Shaping a minibinder against an HPt domain-containing protein

The target, an HPt domain-containing protein from Spirochaetales (possibly a single domain of it): MCEKMLKKIFEKLKFSKIASPESFKAAQDSMLNIINRFAMLDEKSKNLAEKYPEQKKIIHRCFENTKKIEPSVSVRAGKFEQALALQITKVSSAIDKILTNGDEQKFGKELELLERYVRVRTNADNGAGDE

The starting design, a minibinder of 78 residues: GPDDYTEQEQKWLAFNLRIGIRQIARKDYTDEVADAARRLYRLLLDAGQEKVLREVLDDFKRKNPAAYDKVVKVLLSP

Computed backbone of the complex, before any changes:
């Protein structure tokens, strides 16, 4: 089936929130990018296994949950995707720091934010509010 | 039949069906939204994608059980 058919279907289905083929592709790519970044974090978290096994478990659980998140074109989901991507980077840097300084409290705060951003993105389209 | 749509096209149809269903679940959905959702449902059904349709509806039922009966009724009405 060619792109011409999808554009024809899209034009006949116009309502304010329908996603174009291009917007859907962008939403898929956004989530794939996040999942790929999280996979790198999950791999790096293996360095925590001996000293910080519970913290490693939290990261892995968040990764598995993130792989289950459906793409979305909503503004709300997009904002949480940006926040989640940034937090994945922050947790990656924090792994280096906890292995050096042992500051479990500071690392725990970064993990709490990671868990929160996975949860709010997971539920971004489930509420009665704007999508 | 099952080859009417590529995997990506099937996913696009299902994605927009989910959007339509969520709007039907709201208080003031329009006939335009209902018509669009019915067409998306029909396109997937005519393509033999019953497993995809079941997944969409089961997922919606799990997330919003209170609106499920209304959504099914709207989707199946002529």
């Amino acid at each position: 089936m060619c792109e011409k058919m999808l554009k024809k279907i899209f034009e006949k289905l116009k309502f304010s929130k329908i996603a174009s083929p291009e917007s859907f592709k962008a939403a898929q790519d956004s989530m794939l990018n996040i999942i790929n970044r999280f996979a790198m974090l999950d791999e790096k978290s293996k360095n925590l296994a001996e000293k910080y096994p519970e913290q490693k478990k939290i990261i892995h659980r968040c990764f598995e949950n993130t792989k289950k998140i459906e793409p979305s074109v909503s503004v709300r989901a997009g904002k949480f995707e940006q926040a989640l991507a940034l937090q994945i980077t922050k947790v990656s840097s924090a792994i280096d720091k906890i292995l050096t300084n042992g500051d479990e409290q500071k690392f725990g705060k970064e993990l709490e934010l990671l868990e929160r951003y996975v949860r709010v993105r997971t539920n971004a389209d489930n509420g009665a509010g704007d999508e | 039949g099952p080859d009417d749509y590529t995997e990506q096209e099937q996913k696009w149809l299902a994605f927009n069906l989910r959007i339509g269903i969520r709007q039907i679940a709201r208080k003031d959905y329009t006939d335009e939204v209902a018509d669009a959702a019915r067409r998306l449902y029909r396109l997937l059904l005519d393509a033999g994608q019953e497993k995809v349709l079941r997944e969409v509806l089961d997922d919606f039922k799990r997330k919003n059980p209170a609106a499920y009966d209304k959504v099914v009724k709207v989707l199946l009405s002529p």

The site combines helical target residues, including Leu6, Ile9, Phe10, Phe24 and Gln28, with a loop running from Leu13 to Ser20. The binder's first helix lies across both, while its second meets mainly target Leu13 and Phe15. All structures here are computed, so every effect on binding is a prediction rather than a measurement. Each step makes replacements in the current lead, the best design so far, beginning with the starting design.

1. Can you help me understand how W12Y affects recognition of the target? Prediction: recognition suffers. Binder Trp12, in the first helix, lies against target Leu6, Ile9, Phe10, Ser20, Pro21 and Phe24, and hydrogen-bonds to the backbone of Ala19 and Ser20. Tyrosine keeps much of this but loses the Phe10 contact and the Ser20 bond, suggesting that its single ring fits the hollow less fully.

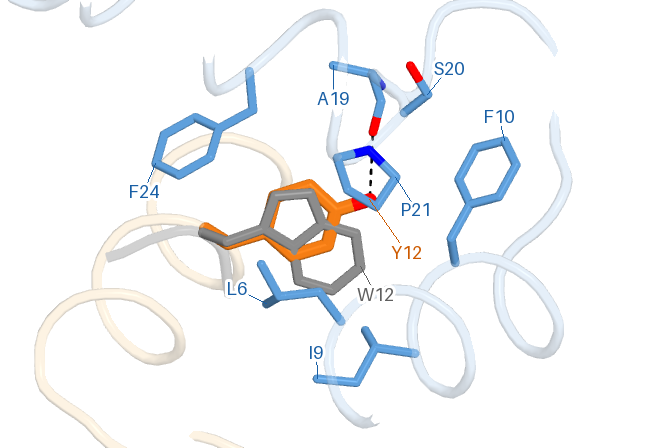
W12Y beside target Phe10, Ala19, Ser20 and Phe24, with the old side chain gray, the new one orange and target residues blue. These views use one predicted model apiece and draw its polar contacts as dashes; the text counts only contacts that most of the models share.

2. Before I put Q23A on the order sheet, does it hurt binding? Prediction: no, it is essentially neutral. Binder Gln23, late in the first helix, touches target Phe15, whereas alanine finds no lasting partner. The glutamine contact apparently contributes little. With no gain, the replacement is not kept.

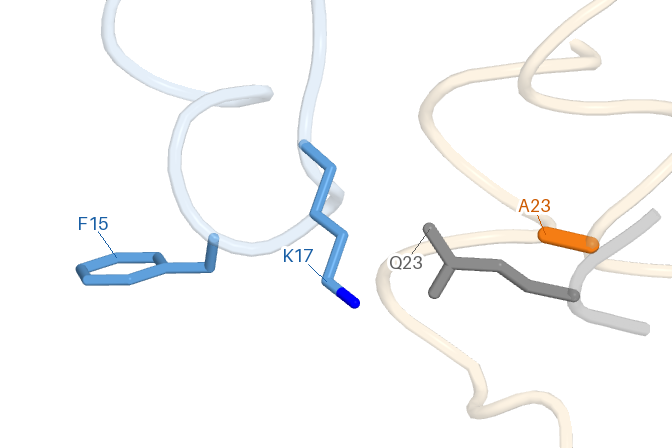
Q23A with target Phe15 and Lys17.

3. Is Q8E likely to make the binder stickier? Prediction: no, likely far less sticky. Binder Gln8, early in the first helix, hydrogen-bonds to target Gln28. Glutamate has a similar shape, but adds a charge and cannot donate a hydrogen bond. That may be the trouble, although the variant has no reliable placement on the target from which to judge.

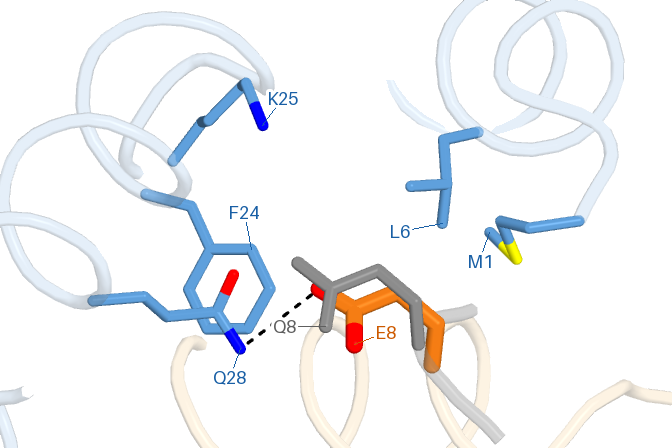
Q8E with target Phe24, Lys25 and Gln28.

4. Is W12F+Q23A a stronger or weaker binder than the current lead? Prediction: weaker. Binder Phe12 touches the same target residues as tryptophan but makes no backbone hydrogen bonds, and Ala23 lets go of target Phe15. A new salt bridge from binder Arg22 to target Asp125 does not make up the difference. Since Q23A alone is neutral, suspicion falls on position 12.

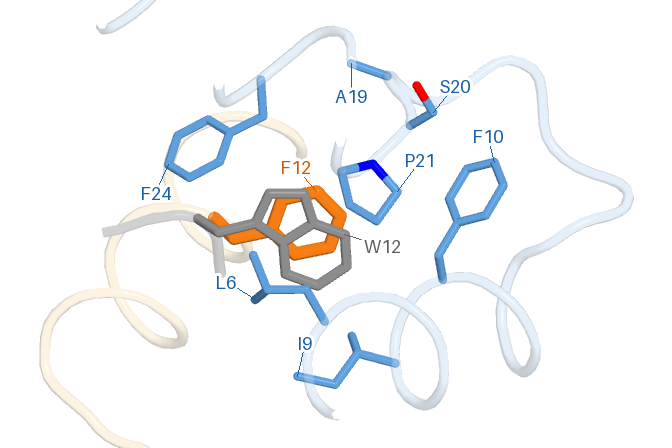
W12F among target Leu6, Ile9, Phe10 and Phe24.

5. What does F15N+A36E do to recognition of the target? Prediction: recognition suffers badly. Binder Phe15, in the first helix, rests against target Ala19, Phe24 and the loop from Pro71 to Val73. Binder Ala36, in the second, meets target Leu13 and Phe15. Both replacements put polar groups at largely nonpolar contacts, where shedding water is costly. Either could be responsible, and no dependable bound arrangement emerges.

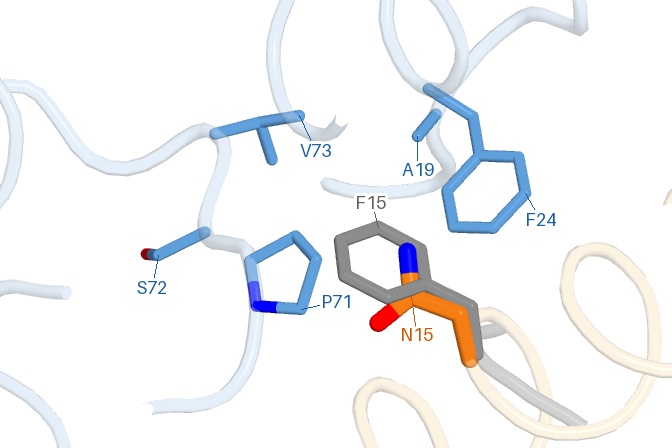
F15N, with the variant laid onto the earlier design's pose, near target Ala19, Phe24, Pro71, Ser72 and Val73.

6. Before we order K11E+A36G, does it cost us any binding? Prediction: yes, binding suffers. In the first helix, binder Glu11 retains lysine's contact with target Phe24 and adds a hydrogen bond to Gln28. Binder Gly36, however, only grazes target Leu13 and Phe15. Losing alanine's methyl group and its helix-favoring character is a plausible cause, though the two replacements are not separated.

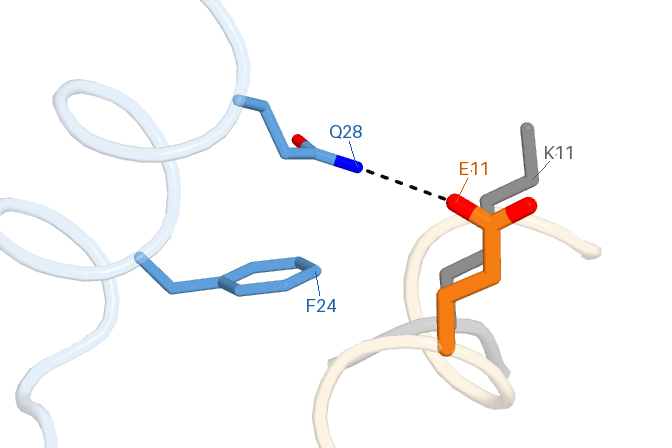
K11E with target Phe24 and Gln28.

7. Should we expect E9L+K11L to make the binder stickier? Prediction: no, likely much less sticky. In the lead's first helix, Glu9 touches target Met1 and Leu6, and Lys11 touches target Phe24. Leucines might seem suited to such oily partners, yet the variant cannot be placed with confidence. The contacts leave this result unexplained.

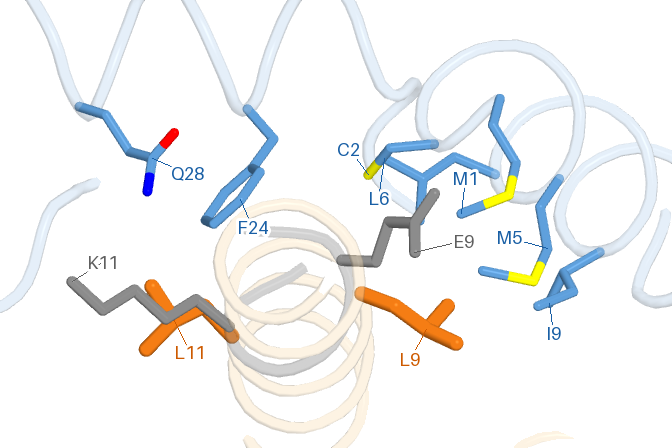
E9L+K11L with target Met1, Leu6, Phe24 and their neighbors.

8. Does W12F alone bind more strongly or more weakly than the current lead? Prediction: more weakly. Binder Phe12 again keeps tryptophan's packing partners while losing the hydrogen bonds to the backbone of target Ala19 and Ser20. Taken with the tyrosine result, this suggests that the hollow favors both a broad ring and a hydrogen-bond donor, which tryptophan supplies together.

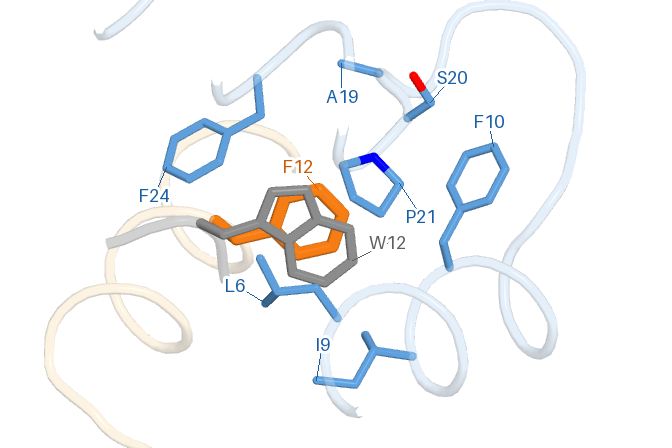
W12F with target Phe10, Ala19, Ser20 and Pro21.

9. I wonder, how does Q23P affect recognition? Prediction: recognition suffers. Binder Pro23 loses the contact with target Phe15, but so does the harmless alanine. Here the binder also shifts, and its Trp12 parts from target Ile9 and Phe10. Proline lacks the backbone amide hydrogen that a helix uses, so a distorted first helix is a reasonable inference.

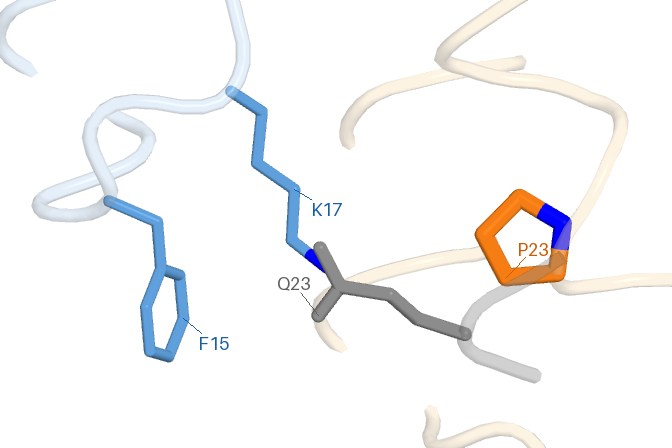
Q23P with target Phe15 and Lys17.

10. Before W12F+N16Q goes on the order sheet, does it harm binding? Prediction: yes, severely. Binder Phe12 loses the backbone hydrogen bonds and the contact with target Ser20. One helical turn along, binder Gln16 keeps asparagine's contact with target Ile18 and its bond to the Ala19 backbone, but no longer nestles against Ala19. The loss exceeds that of W12F alone, so the longer amide probably fits poorly in this setting.

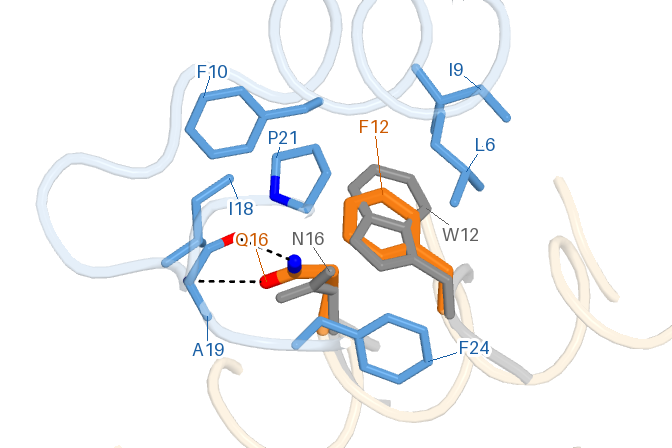
W12F+N16Q with target Phe10, Ile18, Ala19 and Phe24.

11. Is Q23E likely to make the binder stickier toward the target? Prediction: yes, likely stickier. Where binder Gln23 touches target Phe15, Glu23 instead lies against target Lys17 and forms a salt bridge with it. Because alanine here changes little, the gain seems to come from the new charge pair. This variant becomes the current lead, and Q23E is carried forward.

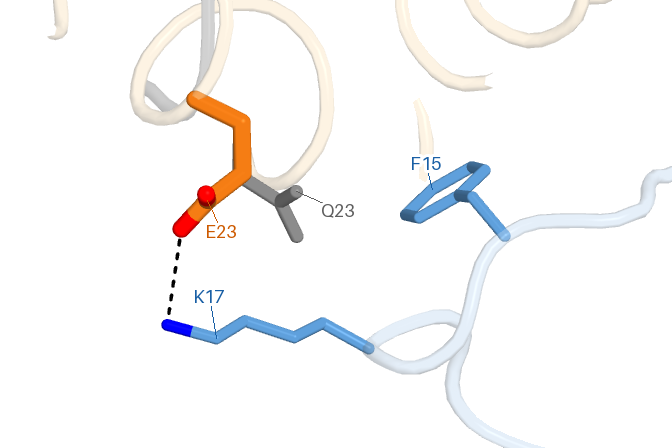
Q23E with target Phe15 and Lys17.

12. Is the K11A variant stronger or weaker than the current lead? Prediction: neither, about on par. Binder Ala11 still reaches target Phe24, as lysine does, so the long chain and its positive charge appear dispensable. The lead keeps Lys11.

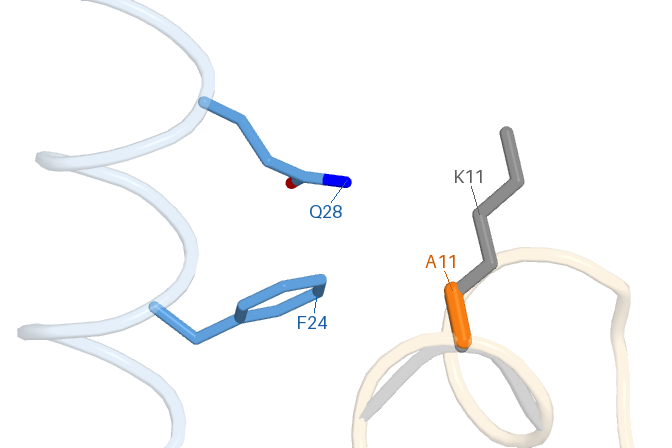
K11A with target Phe24 and Gln28.

13. Can you tell me how recognition responds to L13I+F15I? Prediction: it suffers greatly. In the lead's first helix, Leu13 touches target Ile9, and binder Phe15 spans target Ala19, Phe24 and Pro71 to Val73. Isoleucine branches close to the backbone and offers no flat aromatic face, which could spoil either fit. With no trustworthy complex for the variant and two replacements at once, we cannot assign the blame.

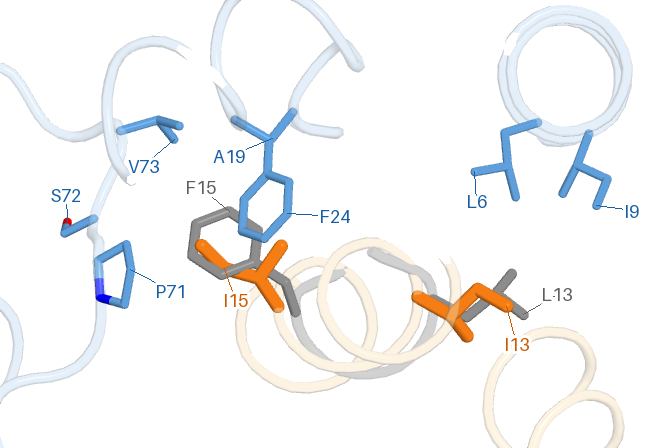
L13I+F15I with target Ile9, Ala19, Phe24 and Val73.

14. Suppose I order Q8H+R26E: does it hurt binding? Prediction: yes, binding suffers. Binder His8 trades glutamine's hydrogen bond to target Gln28 for contact with Phe24. In the loop after the first helix, binder Arg26 touches target Glu131, while Glu26 holds on to nothing, perhaps because like charges repel. Either loss could account for the result.

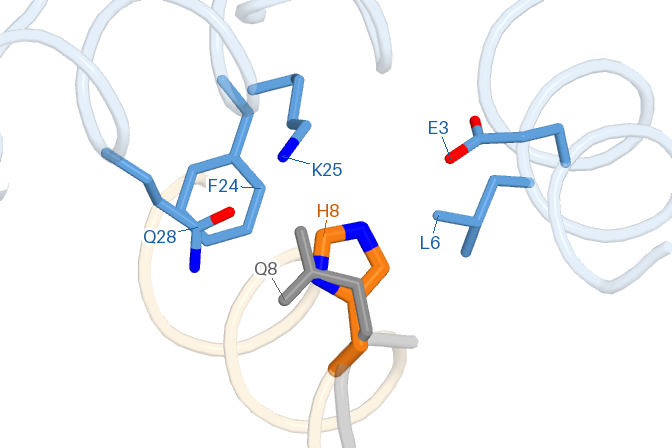
Q8H with target Phe24, Lys25 and Gln28.

15. Would R26Y+V33A make the binder stickier? Prediction: yes, likely stickier. Binder Tyr26 lies against target Ala128 and Gly129 in place of arginine's contact with Glu131. In the second helix, the smaller Ala33 keeps valine's contact with target Phe15. Binder Glu23 now also reaches that Phe15, and binder Ala36 reaches target Ile18. The ring may suit the exposed target backbone, or the alanine may allow closer seating, but neither is tested alone. Both join Q23E in the current lead.

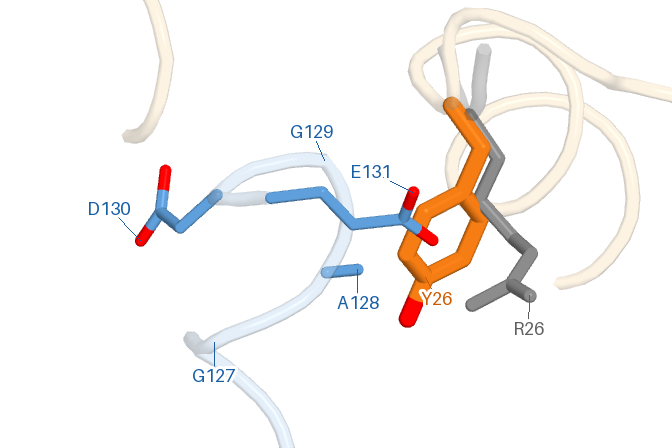
R26Y beside the target stretch from Gly127 to Glu131.

16. Is A36K a stronger or weaker binder than the current lead? Prediction: much weaker. Binder Ala36 sits among target Leu13, Phe15 and Ile18, and lysine retains only Ile18. Binder Ile19 also loses target Lys17. A long, charged side chain probably cannot be accommodated in this snug, nonpolar spot.

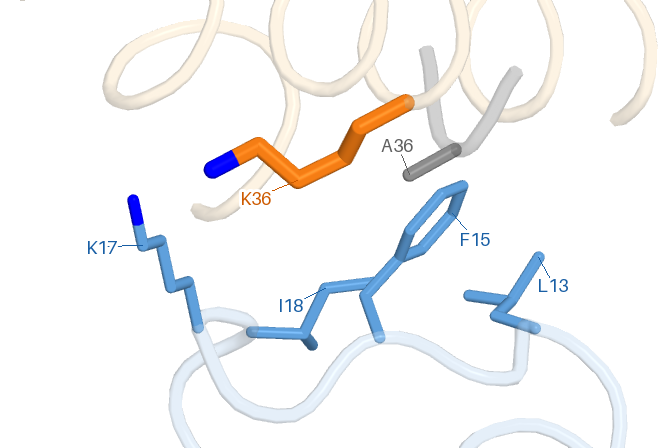
A36K with target Leu13, Phe15, Lys17 and Ile18.

17. What effect does W12F have on recognition when made in the current lead? Prediction: recognition suffers sharply. Binder Trp12 here hydrogen-bonds to the backbone of target Ala19, and phenylalanine gives up that bond while keeping the same packing partners. This again points to the ring's hydrogen-bond donor, although the contacts do not clearly explain why the penalty is larger than before.

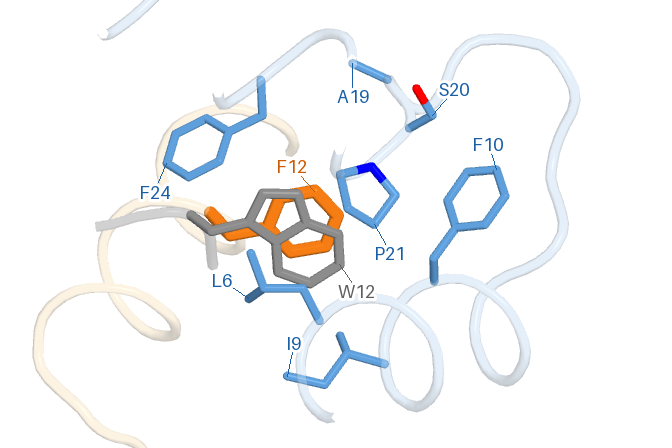
W12F with target Leu6, Phe10, Ala19 and Phe24.

18. Before I add E9W+E23W to an order, does it damage binding? Prediction: yes, binding suffers. Binder Trp9 keeps glutamate's contact with target Leu6 but loses Cys2. Binder Trp23 still touches target Phe15 and Lys17, but cannot form the salt bridge, and binder Tyr26 slips from target Ala128 and Gly129 to Gly127. The missing charge pair is a likely contributor, though position 9 may share the blame.

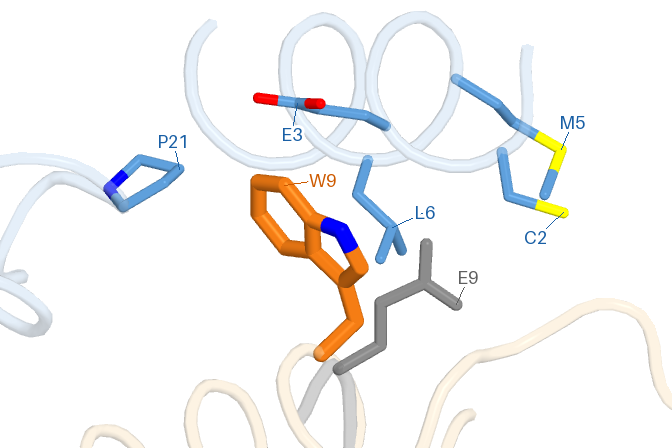
E9W with target Cys2, Met5 and Leu6.

19. Is A36V likely to give a stickier binder? Prediction: no, likely less sticky. Binder Val36 keeps alanine's contacts with target Phe15 and Ile18 but loses Leu13, and binder Glu32 comes away from target Phe15. Valine is nonpolar, so the difficulty is probably its branched bulk or its lower preference for helices.

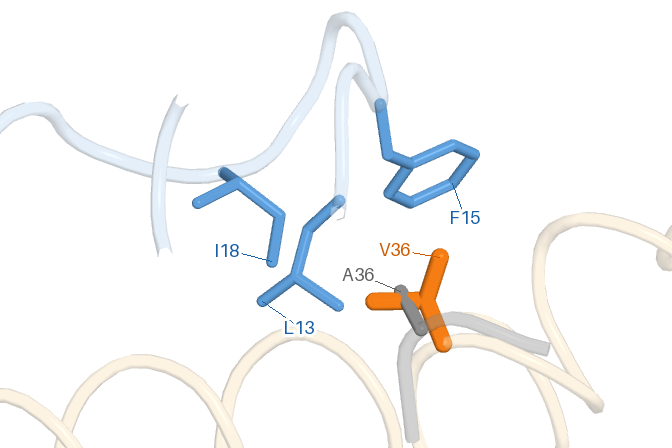
A36V with target Leu13, Phe15 and Ile18.

The best design overall is the lead from step 15, which carries Q23E+R26Y+V33A. It is predicted to bind better than the starting design, and its interface is modeled with confidence.

Its sequence: GPDDYTEQEQKWLAFNLRIGIREIAYKDYTDEAADAARRLYRLLLDAGQEKVLREVLDDFKRKNPAAYDKVVKVLLSP

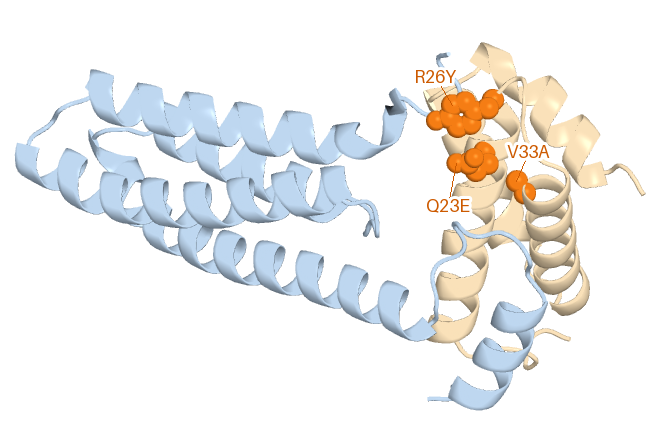
The whole final complex, with the target pale blue, the binder pale orange and the side chains of Q23E+R26Y+V33A as orange spheres.

What, then, does this target want from a binder? In the first helix, the predictions favor tryptophan at position 12, filling the hollow around target Leu6, Ile9, Phe10 and Phe24 while hydrogen-bonding to the Ala19 backbone. They favor glutamine at binder position 8, facing target Gln28, and glutamate at 23, paired with target Lys17. The binder's aromatic Phe15 and short, polar Asn16 also look worth keeping, though that evidence comes from paired replacements. Binder position 11 tolerates alanine.

Beyond that helix, the predictions favor alanine at binder position 36, against target Leu13, Phe15 and Ile18, and the combination of binder Tyr26 near the target's tail with a small Ala33. They weigh against smaller aromatic rings at 12, a negative charge at 8, proline at 23, and larger side chains at 36, where glycine may in turn be too small.